# Tuning an antibody against an NlpC/P60 domain

The target is an NlpC/P60 domain-containing protein from Bacteroidota: MDCSGFTQQVARLVGIVLPRDASQQIEKGTEIGFLAEAKVSDLAFFDNEEGRITHTGVLLGNDKIIHSSGKVRIDRIDQQGIFNQELQKYTHRLRVLKNIVG

The starting binder is an antibody Fv: VH: EVQLVQSGAEVKKPGESLKISCKGSGYTFTDYYIAWVRQMPGKGLEWMGMIFPGDSNGRYSPSFQGQVTISADKSITTAYLQWSSLKASDTAMYYCARENRDAPQALAYWGQGTLVTVSS VL: DIVMTQTPLSSPVTLGQPASISCRSSQSLSAGFGVNFLSWLQQRPGQPPRLLIYKASTRDSGVPDRFSGSGAGTDFTLKISRVEAEDVGVYYCMQDFRSPITFGGGTKVEIK

Structure prediction before any mutation:
């Protein structure tokens, strides 16, 4: 299950229909400018080295995000992006946060 | 290659409306915040607010909430700052800026500035 | 709002000598594991601001290595190891951790 398929399934569990692709999902909901203002269940969107939006995940609170990246995993997140503790580096750069629940 | 090109200087009278522009190029306009920053003559920098053009929601510093409108037209990759009724205290240089790709909200790309002069 | 306090207000410096600018925030700018959301901007006379340093210590592209940033939490420093004539201008610290984005009051660097 890829990243946007995962967010699509999680959103479905709370009665929200999201489009299939991350590039379409980013168009939904209301932007949140700063991670410190985000809530549990908000979506985060990330770019690749070419600047395209290619990844998404669901915020869990307490500086954690759940996302599908090779497998479903829980990693730390800050305003720079997702930090992989095993690799000791940032693996995804944060671009925008979205509130989809309300 | 990222460029922000602002509209030209304005000379206005109190009570007039004004809409100034910031055209972005060299990147995907709808994927990055654009901020507006005021610099009053001889003074420091003040963040007025920002917009994410992909969803058209403006966000404002409390000092500017209700004083200006920030908007964007993604079809022409342009952000706007507008006043419904200018005051002499609005005389300032106004910059647009785009966030850094590697550090969100760090303002890495700046327009050349738009000088707005409001006097009778 | 996070208040950013810069010192000194003015820093007259002899060419080739170091300059040091302090910035203090009213709240921690740390997001964990060593990342601090503090930037330094340079504004030369008559020009728009230019990003020098982001994440407290990372130089932006094209910024000379005589500029260095350090600090964490609430206390940050910009250093210019050898001031050159082109470094004249006003330097601002900026926090990008919480809305609204706020700036220090500026430090004017000038050649004496």
């Amino acid at each position: 299950m890829d990243c946007s398929g995962f967010t699509q399934q999680v959103a479905r569990l709370v009665g929200i229909v999201l489009p299939r692709d991350a590039s379409q999902q980013i168009e939904k909901g209301t932007e949140i400018g700063f991670l410190a203002e985000a809530k549990v269940s908000d979506l985060a969107f990330f770019d690749n080295e070419e600047g395209r939006i290619t990844h998404t995940g669901v915020l869990l609170g307490n500086d954690k995000i759940i996302h599908s990246s090779g497998k479903v995993r829980i990693d730390r997140i800050d305003q720079q992006g997702i930090f992989n503790q095993e690799l000791q580096k940032y693996t995804h750069r944060l671009r925008v946060l979205k509130n989809i629940v309300g | 290659e990222v460029q922000l090109v602002q509209s030209g200087a304005e000379v206005k009278k109190p009570g007039e409306s004004l809409k100034i522009s910031c055209k972005g190029s060299g990147y995907t306009f709808t994927d990055y915040y654009i901020a507006w920053v005021r610099q009053m003559p001889g003074k420091g920098l003040e963040w007025m607010g920002m917009i994410f053009p992909g969803d058209s929601n403006g966000r404002y510093s409390p000092s500017f909430q209700g004083q200006v409108t920030i908007s964007a037209d993604k079809s022409i990759t342009t952000a706007y700052l507008q006043w419904s009724s200018l005051k002499a205290s609005d005389t300032a240089m106004y910059y647009c800026a785009r966030e850094n790709r590697d550090a969100p909200q760090a303002l890495a790309y700046w327009g050349q500035g738009t000088l707005v002069t409001v006097s009778s | 709002d996070i208040v950013m306090t810069q010192t000194p207000l003015s820093s007259p410096v002899t060419l080739g000598q170091p300059a040091s600018i302090s910035c203090r925030s009213s709240q921690s700018l740390s997001a964990g594991f060593g990342v601090n959301f503090l930037s330094w901007l340079q504004q030369r006379p008559g020009q728009p601001p230019r990003l020098l340093i982001y994440k407290a210590s990372t130089r932006d592209s094209g910024v000379p290595d005589r500029f260095s940033g350090s600090g964490a939490g609430t206390d940050f420093t910009l250093k210019i190891s050898r001031v050159e004539a082109e470094d004249v201008g006003v330097y601002y610290c900026m926090q990008d951790f919480r809305s609204p984005i706020t700036f220090g009051g500026g430090t004017k660097v000038e050649i004496k």

Numbering is sequential along each chain. Binder residues are marked heavy or light, and unmarked residues belong to the target.

The heavy chain covers a target loop containing acidic E31 and aromatic F34, along with basic R93, R95 and K98 on strands. The light chain also meets F34 and extends over R76 to Q80, F83 and Y90. None of these binders has been made or tested, so all structures and outcomes are predictions.

## 1. Heavy Y32K/D102Y and light S99I

Heavy Y32 rests against R95, heavy D102 forms a salt bridge with R93, and light S99 touches F34. The candidate scores far below the starting design, which remains the parent sequence. No reliable pose emerges, though removing the negative charge beside R93 is a plausible cost.

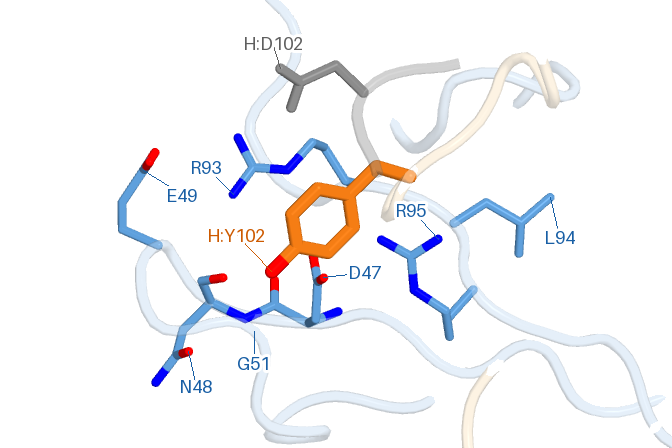
Heavy D102Y is overlaid on the earlier pose near R93 and R95, with the old side chain gray, the new one orange and target residues blue. Each close-up shows one of several predicted models, with close polar atoms joined by dashes; only those that persist from model to model count as bonds in the text.

## 2. Heavy P104R and light R98M

Heavy P104, in CDR-H3, only grazes Q79, Q80 and L94, while light R98 lies against A36. This pair ranks higher and becomes the parent sequence.

Heavy R104 hydrogen-bonds to Q79 and the backbones of G33 and R95, and leans on L94. Light M98 still meets A36. Arginine's reach and hydrogen-bond donors probably help, although neither mutation is tried alone.

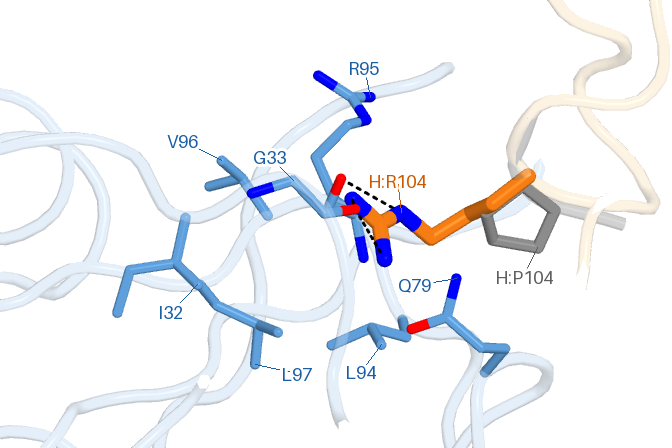
Heavy P104R is shown with G33, Q79, L94 and R95.

## 3. Heavy G54L and light M98Q

Heavy G54, in CDR-H2, has no stable contact, and light M98 touches A36. The result is superior by the score, so both mutations carry forward. Heavy L54 now lies against I26 and E27, while light Q98 only brushes the target. Covering nonpolar I26 may account for the gain.

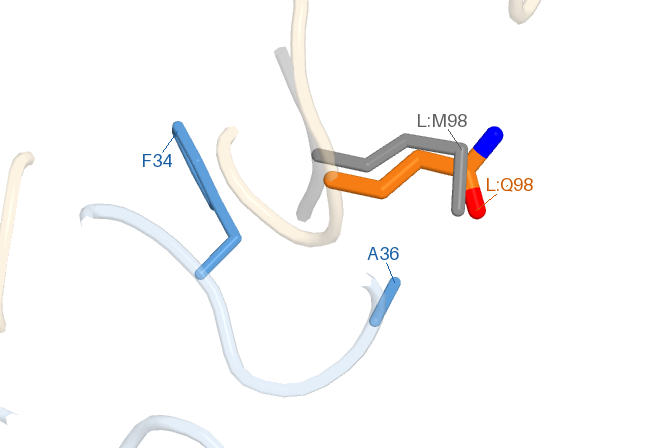
Light M98Q appears beside F34 and A36.

## 4. Heavy R101Y/Q105Y and light S99M

Heavy R101 contacts E49 and R93, heavy Q105 hydrogen-bonds to the G33 backbone, and both heavy Q105 and light S99 touch F34. The candidate ranks far lower than the parent sequence. Its pose is too uncertain to interpret, but two new rings may be hard to fit into CDR-H3.

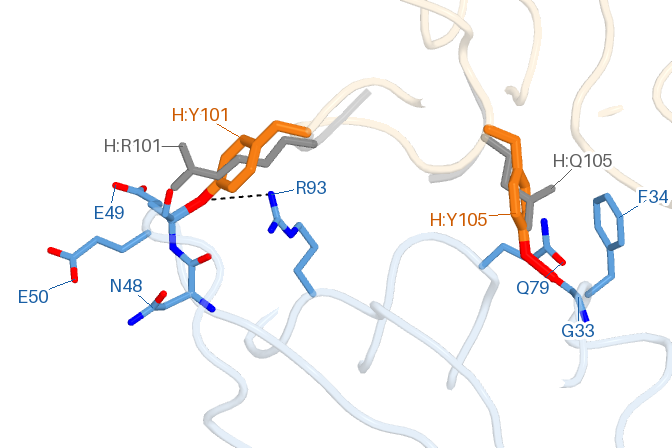
Heavy R101Y/Q105Y is shown with G33, F34, E49 and R93.

## 5. Heavy N57R and light F97Y

Heavy N57 hydrogen-bonds to E31, and light F97 skims F34 and Q79. Together the mutations score below the parent sequence. Heavy R57 hardly reaches E31 despite its opposite charge, and light Y97 stays peripheral. The lost hydrogen bond may contribute.

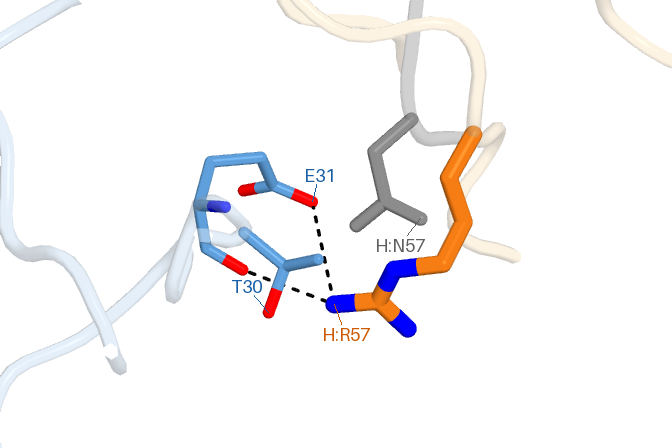
Heavy N57R appears near T30 and E31.

## 6. Heavy N57R/Q105H and light Q98R

Heavy N57 bonds to E31, heavy Q105 meets G33 and F34, and light Q98 grazes F34 and A36. This combination scores above the parent sequence and replaces it.

Heavy H105 keeps the G33 backbone bond and F34 contact, light R98 regains A36, and heavy R57 again gives up the E31 bond. A histidine ring beside F34 or the restored A36 contact could outweigh that loss, but their effects cannot be separated.

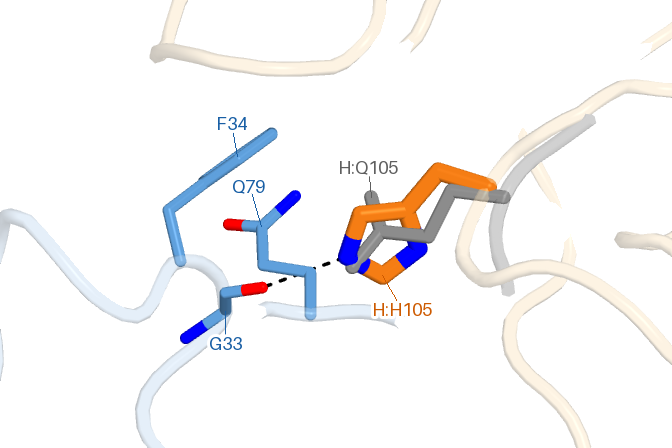
Heavy Q105H is shown with G33, F34 and Q79.

## 7. Light A31N/F97L

Both positions are marginal, with light A31 near D63, R76 and D78, and light F97 near F34 and Q79. The pair is inferior by the score. Light N31 adds hydrogen bonds to D78 and Y90, and light L97 remains marginal, but light F33 loses I77 and D78. The new bonds may not repay the disturbed packing.

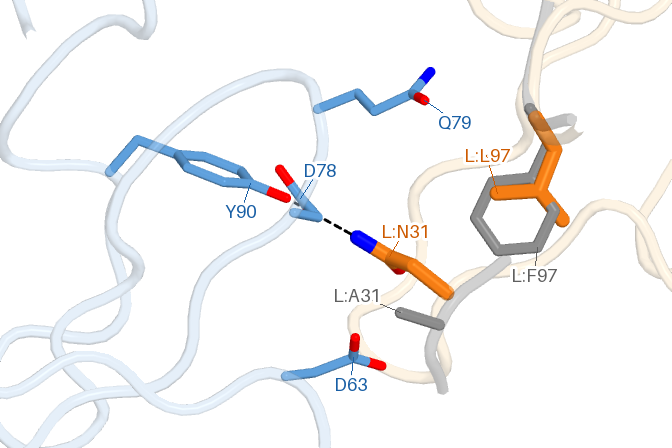
Light A31N/F97L appears with D78, Q79 and Y90.

## 8. Light F33R/S99H

Light F33, in CDR-L1, spreads across R76, I77, D78 and F83, and light S99 touches F34. The candidate ranks lower. Light R33 contacts only F83 and Y90, while light H99 retains F34. A flat, neutral ring probably suits this patch better than a positive charge near R76.

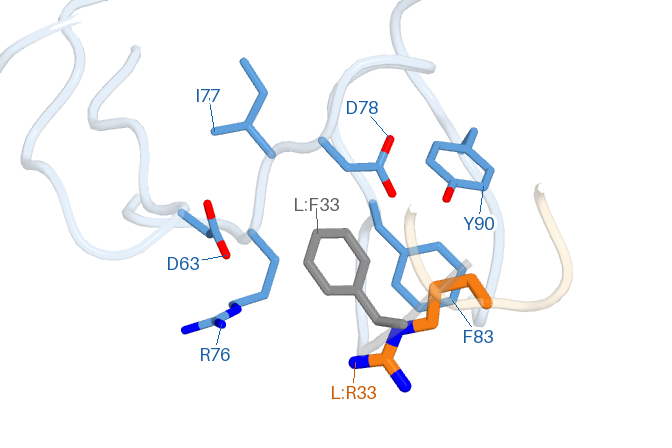
Light F33R is shown among R76, I77, D78, F83 and Y90.

## 9. Light D60F/F97Y

Light D60 makes no lasting contact, and light F97 only skims F34 and Q79. The candidate scores about level with the parent sequence, which is kept. Neither replacement engages the target further, which likely explains the tie.

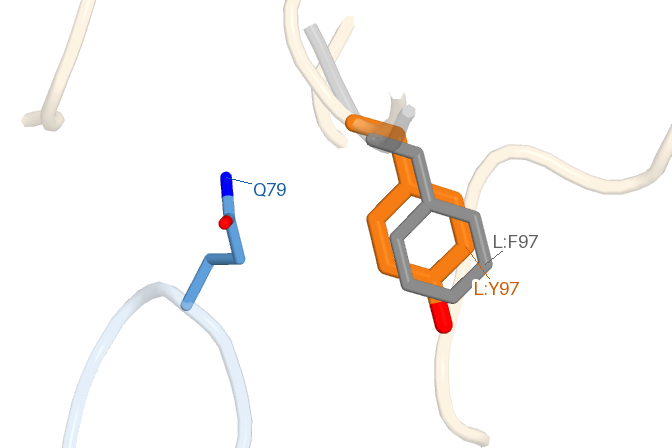
Light F97Y appears beside Q79.

## 10. Heavy D55T/R57H/H105I

Heavy D55 bonds to the E31 backbone and pairs with K98, heavy R57 grazes E31, and heavy H105 meets G33 and F34. By the score, this candidate is far inferior.

Heavy T55 and heavy H57 hydrogen-bond to E31 and K98 respectively, but the K98 salt bridge disappears, as does the one from heavy R59 to E31. Heavy I105 touches F34, yet its side chain cannot bond to G33. These polar losses are likely costs.

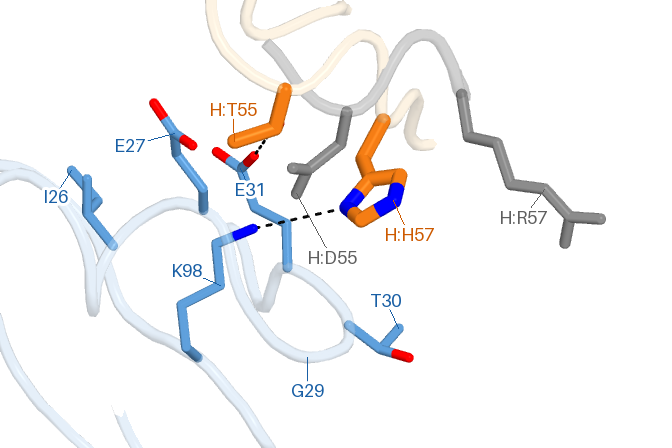
Heavy D55T/R57H is shown with E31 and K98.

## 11. Light F37S/S99Y

Light F37 lies across D78, Q79 and Q80, and light S99 sits against F34. The mutations score far below the parent sequence. Light S37 loses contact, and although light Y99 keeps F34, heavy R59 loses its E31 salt bridge. The missing ring at light 37 or crowding at light 99 could be responsible.

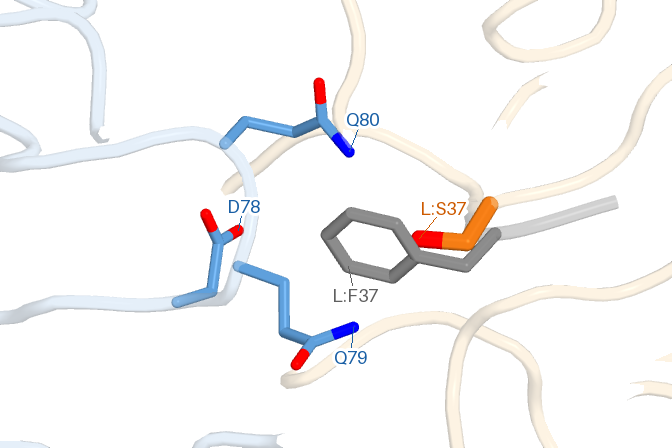
Light F37S appears with D78, Q79 and Q80.

## 12. Heavy L54D and light G34D

Heavy L54 covers I26, while light G34 brushes F83 and Y90. This pair ranks much lower. Neither aspartate finds a steady partner. Both put charge by nonpolar surface, and nearby E27 may also repel heavy D54.

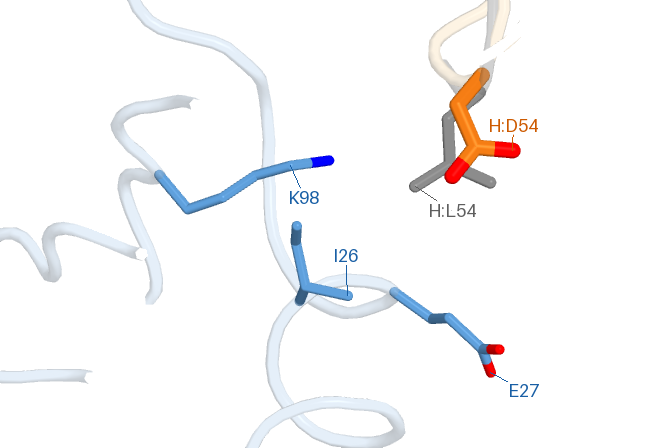
Heavy L54D is shown near I26, E27 and K98.

## 13. Heavy R101K/A103T and light G34Q

Heavy R101 contacts E49 and R93, heavy A103 grazes Q80, and light G34 skims F83 and Y90. The ranking is essentially unchanged, and the parent sequence stays.

Heavy K101 keeps the E49 backbone bond but loses R93. Heavy T103 bonds to Q80, and light Q34 reaches F83 and the Q88 backbone. Gains and losses may cancel.

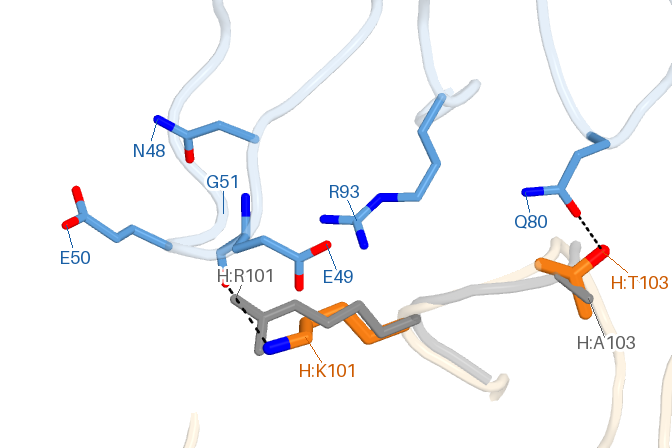
Heavy R101K/A103T appears with E49, Q80 and R93.

## 14. Heavy R59Y and light F37R

Heavy R59 forms salt bridges with E31 and E37, and light F37 covers D78 to Q80. The candidate scores far below the parent sequence. Heavy Y59 hydrogen-bonds to E37 but cannot pair charges, and light R37 scarcely reaches Q79. Both the lost bridges and the lost packing probably matter.

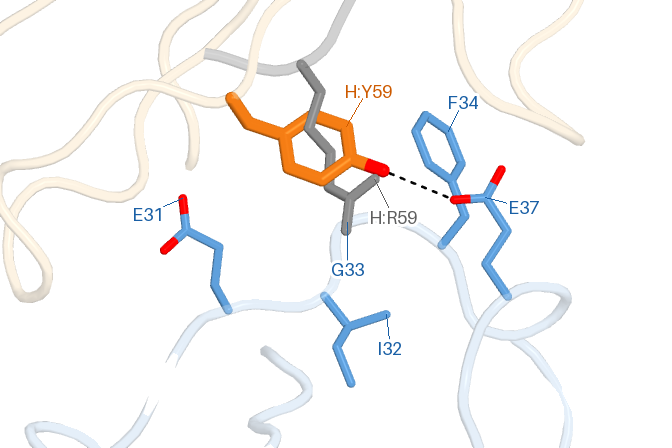
Heavy R59Y is shown with E31, G33, F34 and E37.

## 15. Heavy R104V and light S99M

Heavy R104 lies along L94 and R95 and bonds to the R95 backbone, while light S99 touches F34. The result ranks lower. Heavy V104 merely touches R95, suggesting that it lacks the needed reach and donors. Light M99 keeps F34 but may share the blame, since every candidate enlarging that serine has ranked lower.

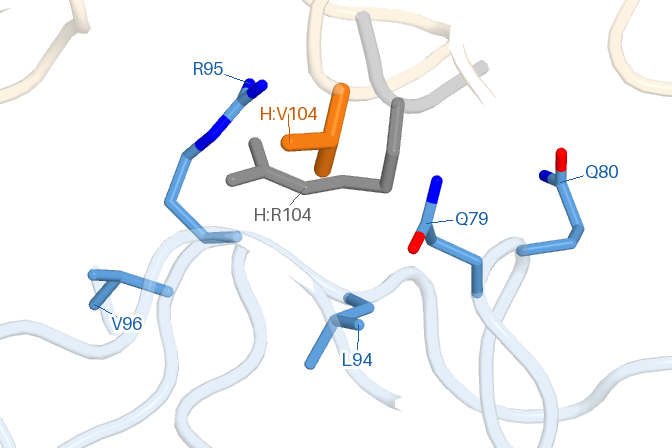
Heavy R104V appears beside L94 and R95.

## 16. Heavy D55Q and light G34Y/K55M

Heavy D55 engages E31 and K98, light G34 brushes F83 and Y90, and light K55 grazes Q80. The candidate is inferior by the score. Heavy Q55 bonds to the G29 backbone, light M55 settles against Q80, and light Y34 only skims Q88. Losing the K98 salt bridge is again a plausible cause.

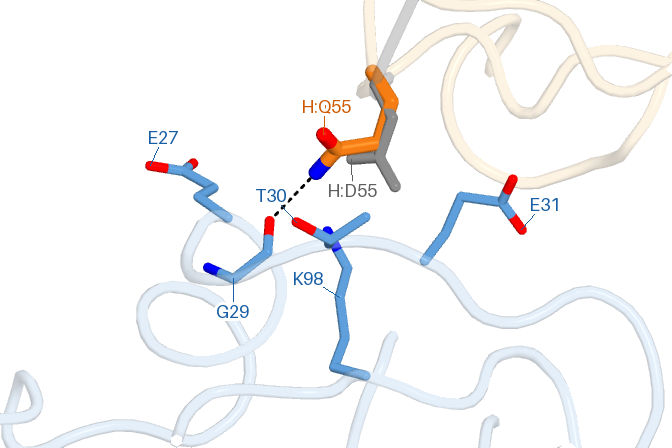
Heavy D55Q is shown with G29, E31 and K98.

## What this target wants

The best design is candidate 6, which ranks far higher than the start and carries heavy G54L/N57R/P104R/Q105H with the original light chain: VH: EVQLVQSGAEVKKPGESLKISCKGSGYTFTDYYIAWVRQMPGKGLEWMGMIFPLDSRGRYSPSFQGQVTISADKSITTAYLQWSSLKASDTAMYYCARENRDARHALAYWGQGTLVTVSS VL: DIVMTQTPLSSPVTLGQPASISCRSSQSLSAGFGVNFLSWLQQRPGQPPRLLIYKASTRDSGVPDRFSGSGAGTDFTLKISRVEAEDVGVYYCMQDFRSPITFGGGTKVEIK

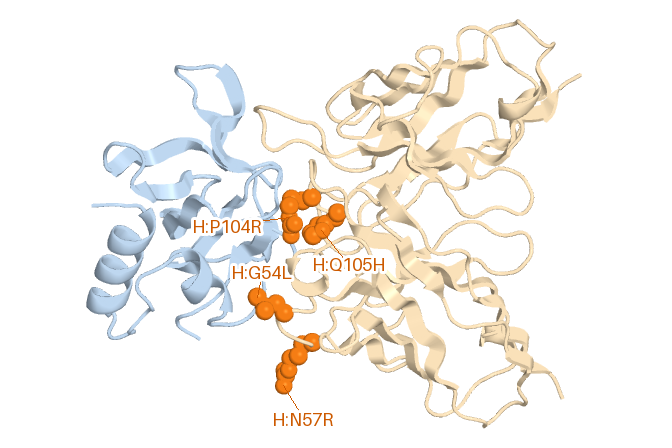
The final complex has the target in pale blue, the binder in pale orange and the side chains that differ from the start as orange spheres.

The predictions favor matched charges, with heavy R59 bridging E31 and E37, and aspartates at heavy 31, 55 and 102 facing R95, K98 and R93 respectively. In CDR-H3 they favor side chains that hydrogen-bond to the target backbone: arginine or lysine at heavy 101, arginine at heavy 104 and histidine at heavy 105. For packing, they favor nonpolar heavy L54 on I26, aromatic light F33 and light F37 over the surface around D78, and a small light 99 beside F34.

Because mutations come in groups, these preferences are inferences. They argue against removing salt bridges, swapping packing residues for small or charged ones, and assuming that an extra hydrogen bond at the rim will improve predicted binding.